Point mutations in a minibinder against a Psychroflexus RES family NAD+ phosphorylase

The starting design is a 69-residue helical minibinder against a RES family NAD+ phosphorylase from Psychroflexus. All structures and binding effects here come from computation, not measurement.

Target: MKLYRLSREKYTRDLTGTGAMLNGGRWNSRNKYALYTAENISLAKLEVAVHLDFDLIPEDYYLIEIEMPDDATLQIIDSAQLLANWDSIPHSESTQRIGDEFLDSQEFLALKVPSAIVKQEFNYILNPIHTSYSKVKVTAIESFQFDHRLFKR

Starting design: QSYFDNLDWSQATEADLLALAREYERAGNDDLARIMRQFAGLLAGDDPDYQRYARRKARNLFIVAKMLQ

Co-folded model of the target and the binder:
Amino acid sequence: MKLYRLSREKYTRDLTGTGAMLNGGRWNSRNKYALYTAENISLAKLEVAVHLDFDLIPEDYYLIEIEMPDDATLQIIDSAQLLANWDSIPHSESTQRIGDEFLDSQEFLALKVPSAIVKQEFNYILNPIHTSYSKVKVTAIESFQFDHRLFKR
Amino acid sequence: QSYFDNLDWSQATEADLLALAREYERAGNDDLARIMRQFAGLLAGDDPDYQRYARRKARNLFIVAKMLQ
């Protein structure tokens, strides 16, 4: 199964989930390692737009293709079971508690969650400390360029 | 050129973001319209940190969405 994320050049092969550990995310509290991936390339690009720093002109972003094993154990979150504000931007603590339980249990390799950005699409949160994580691989790295003309304003 | 290609995003208003949301809705981009309305709501609030956040993210989303077309 192929998954996608964007990263800066120096992190293109980094599967540790350190960024999520340092900063927290919608589905993890700070101090919990997690790797955020999108089910398709367009979703990965839209997801990074929410996190892009306004004061920086991005020069070295890369599209990362990740292969997850076909027999990966998945926990699936149904959006009907989430609080009404689960998809808020910025995110709430309610989704972090769900993700933290997934990560701490180590029962599943990945958490399949609805995207707060594209409602009919999914993100996959990978657990770096799961016993099957060694089967997760970077399979392609491709440069991604923002339109610099839009940033000159 | 669209109005939004030349917008000064640091001065963007709630009305600007709502207008962009309507353009996305007309184009069938209901997800982008919904997100832009969330950012417009932050501009309508009284927290200057969330207002700056909303302007920055609205610009970034507009740029990326345009690149995907």

The binder's second helix lies against target Ile89 and the loop from Ala116 to Lys119. Its third helix runs along the target's Ser42 to Val50 helix, and reaches Phe144, Phe146, Leu150 and Phe151. The starting design is the first lead.

1. If methionine 67 is changed to glutamine, binding is predicted to improve. Near the end of the third helix, glutamine keeps methionine's packing on target Phe144 and Phe146 and adds hydrogen bonds to the backbone of Gln145 and Asp147. An amide of similar length seems to suit this partly polar patch. This mutant becomes the current lead.

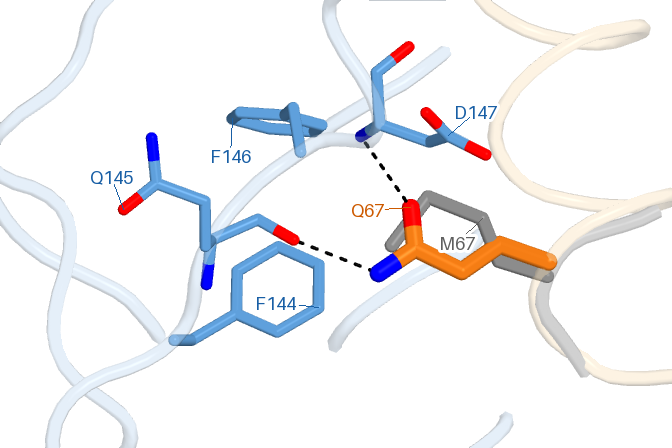
Methionine 67 to glutamine beside target Phe144, Gln145, Phe146 and Asp147, with the old side chain gray, the new one orange and target residues blue. Each close-up shows one of several predicted models, with close polar atoms joined by dashes; the description keeps to bonds found in a majority of the models.

2. With valine 64 changed to glutamine, predicted affinity sinks far below the current lead's. Valine sits on the third helix among target Lys45, Leu46, Ala49 and Phe146. The mutant yields no reliable pose, perhaps because a longer, polar side chain fits this largely hydrophobic spot poorly.

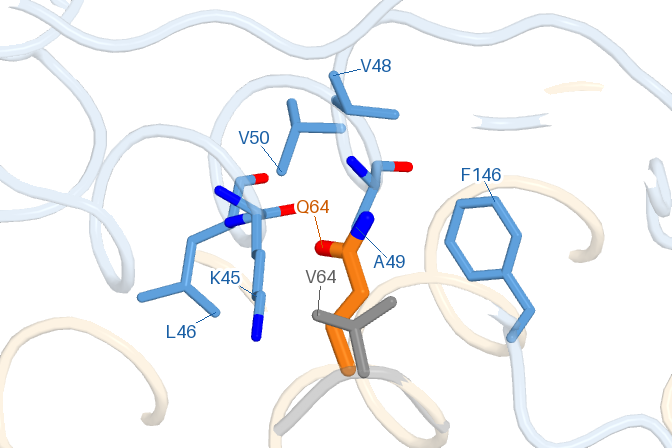
Valine 64 to glutamine, overlaid on the earlier pose, near target Lys45, Leu46, Ala49 and Phe146.

3. Leucine 61 to alanine brings a large predicted loss in affinity. Both side chains only graze target Leu46, Ala49 and Val50, but binder Phe39 and Tyr53 lose contact with target Ile89 and Pro90, respectively. Leucine may support the third helix's placement more than it grips the target.

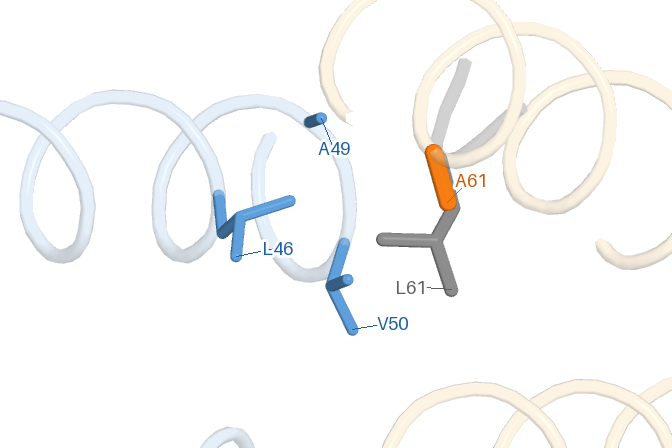
Leucine 61 to alanine near target Leu46, Ala49 and Val50.

4. Carrying leucine 61 to methionine, the binder is expected to bind less well than the current lead. Methionine still brushes target Ala49 and Val50 but no longer Leu46. So small a contact change explains little, though leucine's branched shape may matter.

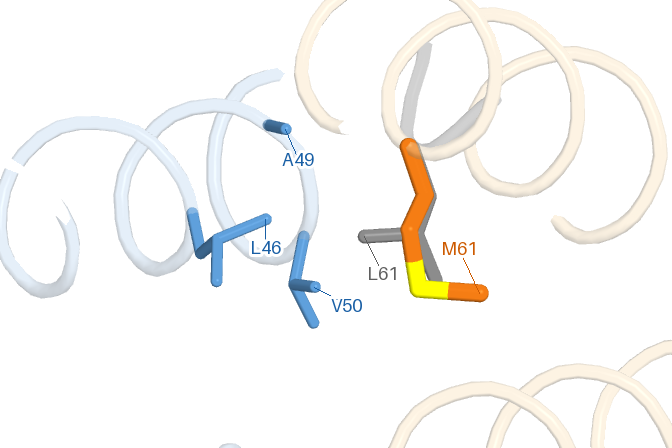
Leucine 61 to methionine near target Leu46, Ala49 and Val50.

5. If leucine 42 becomes phenylalanine, predicted binding stays about the same. On the second helix, leucine skims target Ile89 and Pro90, whereas the ring rests on Pro90. Gains and losses elsewhere may cancel, and the mutation is not kept.

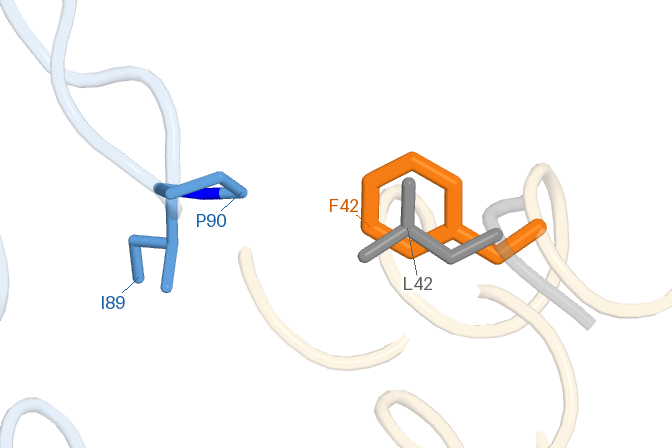
Leucine 42 to phenylalanine beside target Ile89 and Pro90.

6. The glutamine 38 to isoleucine mutant falls below the current lead in modelled affinity. From the second helix, glutamine hydrogen-bonds to the backbone of target Ile89. Isoleucine can only lean against that residue, apparently a poor exchange.

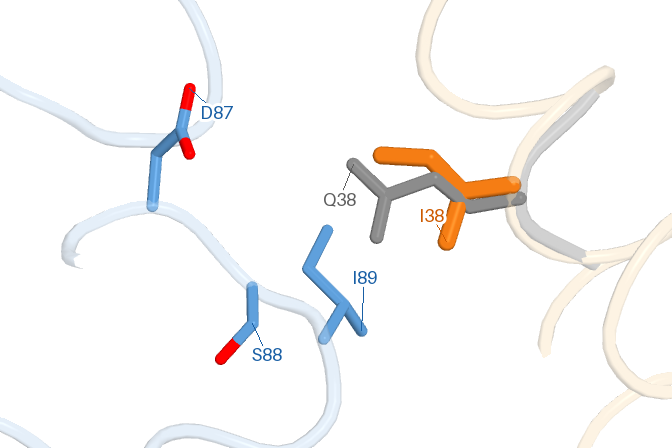
Glutamine 38 to isoleucine beside target Asp87, Ser88 and Ile89.

7. Leucine 61 to tyrosine gives a large drop in computed affinity. The ring makes firmer contacts than leucine, with target Ala49 and Ile117, but binder Val64 and Gln67 lose target Phe146 and Phe144, respectively. With smaller, more flexible and bulkier replacements all faring worse, this position seems to need leucine's particular fit.

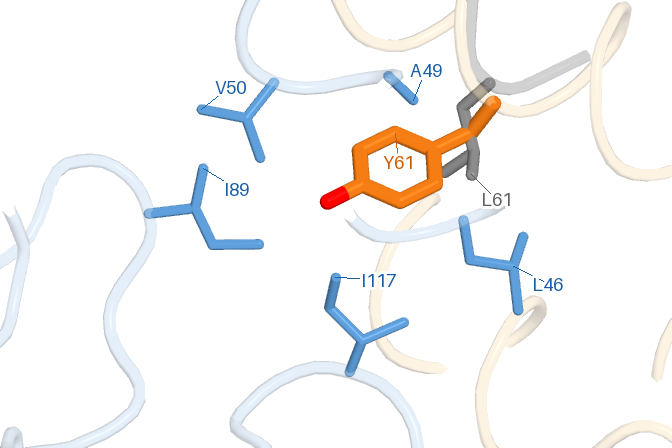
Leucine 61 to tyrosine among target Leu46, Ala49, Val50, Ile89 and Ile117.

8. Carrying tyrosine 50 to valine and valine 64 to isoleucine, the binder is predicted to bind much more weakly. Position 50, on the third helix, gives up a faint contact with target Pro90. Ile64 keeps most of valine's partners but trades target Leu46 for Leu150. Its extra carbon may crowd the site, though the two mutations cannot be separated.

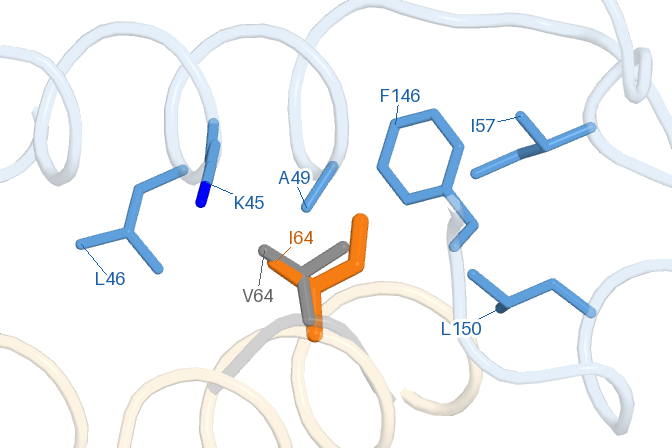
Valine 64 to isoleucine among target Lys45, Leu46, Ala49, Phe146 and Leu150.

9. If asparagine 60 is changed to aspartate, binding is expected to weaken. This third-helix residue keeps target Ala49 but exchanges Phe54 for Ile57. A negative charge is plausibly harder to bury against these nonpolar residues than a neutral amide.

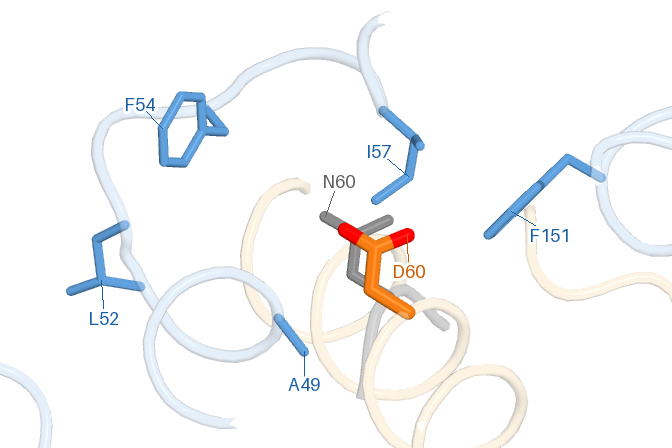
Asparagine 60 to aspartate near target Ala49, Phe54 and Ile57.

10. With arginine 59 to valine and alanine 65 to glutamate, computed affinity ends up far below the current lead's. Both lie on the third helix, where arginine bonds to the backbone of target Phe54 and Asp55 and rests on Phe151, and alanine grazes Leu46. No dependable pose emerges, and either the lost reach or the added charge could be responsible.

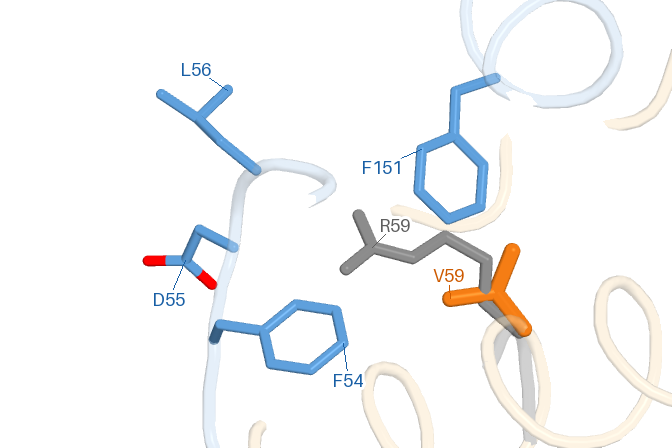
Arginine 59 to valine, overlaid on the earlier pose, near target Phe54, Asp55 and Phe151.

11. Glutamine 38 to tyrosine produces a large modelled loss in affinity. Tyrosine hydrogen-bonds to target Asp87 and lies on Ser88, while binder Tyr53 loses target Ile89 and Pro90. Like isoleucine, it drops the Ile89 backbone bond, which suggests that this bond matters.

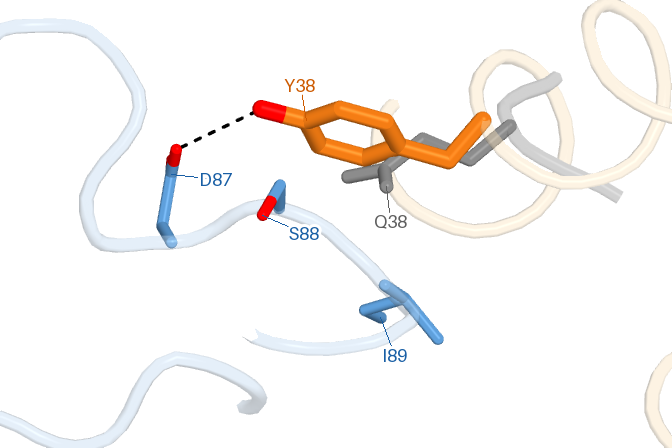
Glutamine 38 to tyrosine beside target Asp87, Ser88 and Ile89.

12. Carrying arginine 59 to glutamate and alanine 65 to serine, the binder has weaker predicted binding. Glutamate forms a salt bridge with target Arg153 but abandons arginine's contacts with Phe54, Asp55 and Phe151. Serine, like alanine, only skims target Leu46. The new ion pair apparently cannot offset the combined changes.

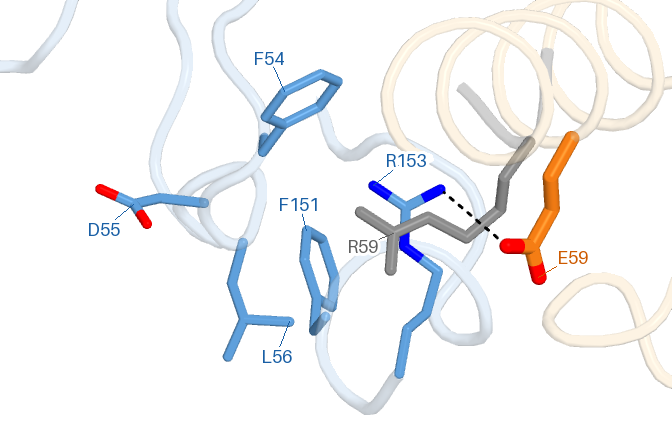
Arginine 59 to glutamate near target Phe54, Asp55, Phe151 and Arg153.

13. If arginine 56 to alanine and alanine 65 to serine are introduced, binding is predicted to suffer. On the third helix, arginine forms salt bridges with target Asp53 and Asp55, whereas alanine holds no lasting contact. Losing that charge pairing is a plausible cause, but Ser65, again just brushing target Leu46, may contribute.

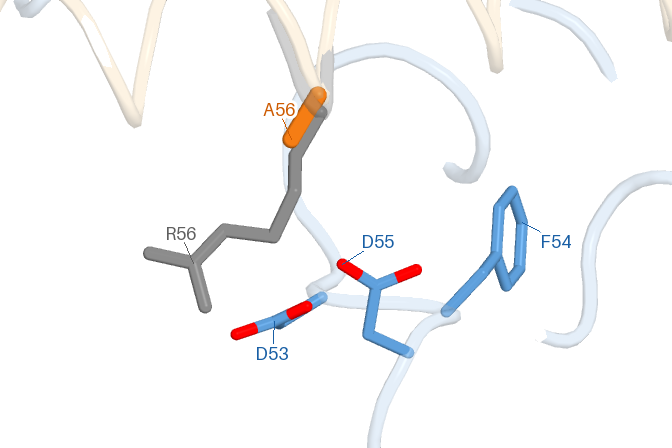
Arginine 56 to alanine beside target Asp53, Phe54 and Asp55.

14. The leucine 68 to glutamine mutant's predicted affinity drops below the current lead's. At the third helix's tip, leucine covers target Ser42, Lys45 and Leu46. Glutamine adds a hydrogen bond to Ser42 but loses Leu46, suggesting that hydrophobic contact is worth more here.

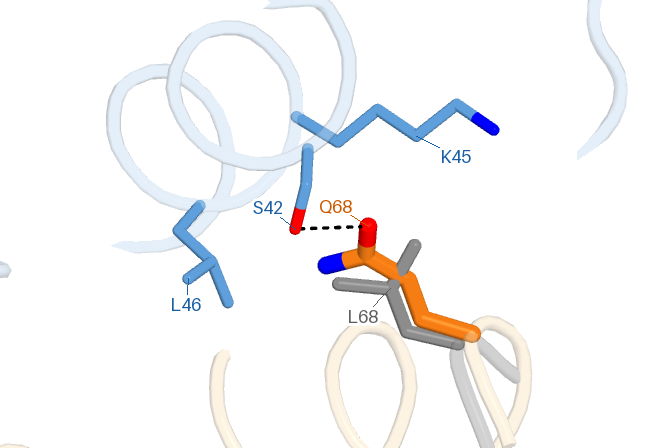
Leucine 68 to glutamine beside target Ser42, Lys45 and Leu46.

15. Isoleucine 63 to serine shows a predicted loss in affinity. Both side chains meet target Leu150 and Phe151 from the third helix, so the partners alone do not explain it. Small, polar serine presumably covers them less fully.

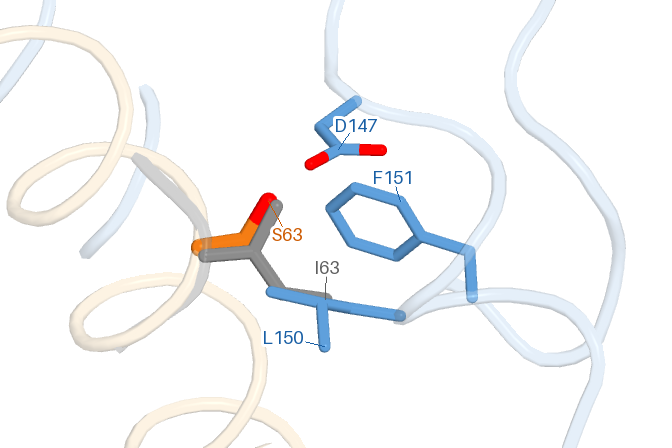
Isoleucine 63 to serine near target Asp147, Leu150 and Phe151.

16. Carrying leucine 68 to serine, the binder is expected to trail the current lead in binding. Of leucine's contacts, only a faint one with target Lys45 remains. Both polar replacements lose target Leu46, consistent with a need for nonpolar bulk.

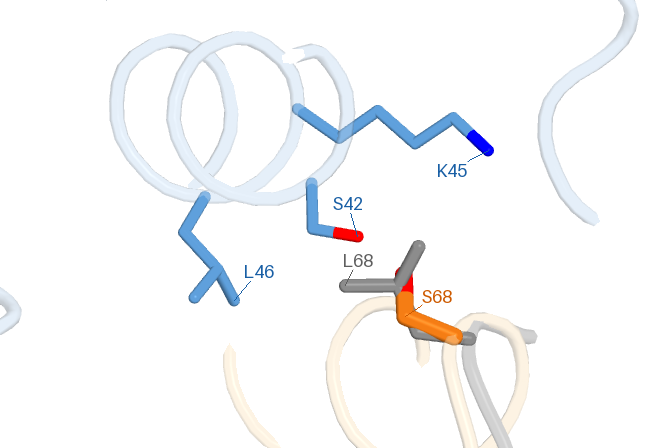
Leucine 68 to serine beside target Ser42, Lys45 and Leu46.

17. If lysine 57 becomes alanine, predicted binding improves. From the third helix, lysine bonds to the backbone of target Val50, His51 and Leu52, while alanine merely grazes Ala49 and Val50. Binder Arg34 and Gln38 gain bonds to target Asp87, but other contacts disappear, leaving no clear explanation. Burying lysine's charge may have cost more than its bonds repaid. This mutant becomes the current lead.

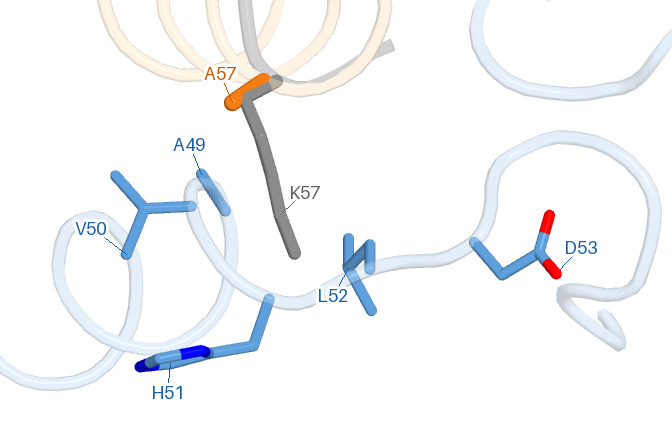
Lysine 57 to alanine near target Ala49, Val50, His51 and Leu52.

18. With aspartate 5 to glutamate and tyrosine 50 to lysine, modelled affinity rises above the current lead's. Position 5, in a loop, trades a salt bridge with target Arg149 for packing on Leu150, and position 50 loses target Pro90. Binder Ile63 and Val64 regain target Phe151 and Leu46, respectively, which may help. Neither mutation can be credited alone, and both are kept.

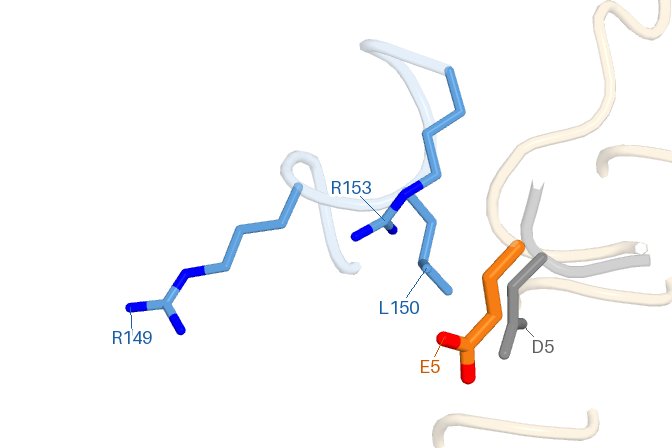
Aspartate 5 to glutamate near target Arg149, Leu150 and Arg153.

The best design combines Glu5, Lys50, Ala57 and Gln67. It has a confidently modelled interface and is predicted to bind far better than the start.

Final design: QSYFENLDWSQATEADLLALAREYERAGNDDLARIMRQFAGLLAGDDPDKQRYARRAARNLFIVAKQLQ

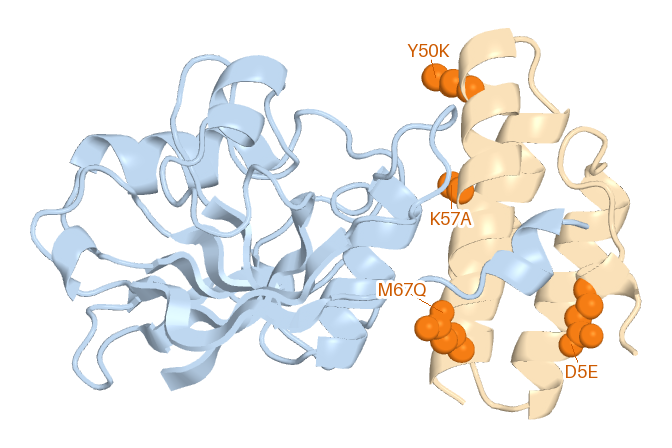
The final complex, with the target pale blue, the binder pale orange and side chains that differ from the start as orange spheres.

For this target, the predictions favor a nonpolar face on the binder's third helix: leucine at 61, isoleucine at 63, compact valine at 64 and leucine at 68, facing target Leu46, Ala49, Val50, Phe146, Leu150 and Phe151. Around it they favor neutral amides, with Gln38 and Gln67 bonding to target backbone and Asn60 against target Ala49. Binder Arg56, by target Asp55, and Arg59, by target Phe151, look worth keeping, though each was changed only in double mutants. Binder Asp31, Arg34, Ile35, Phe39 and Tyr53 hold the target's Ile89 and Ala116 to Lys119 loops, but are untested. Position 57 does better with alanine than lysine. The predictions argue against polar side chains at 63, 64 and 68, a negative charge at 60, and replacing Leu61 or Gln38, even where the substitute makes new contacts.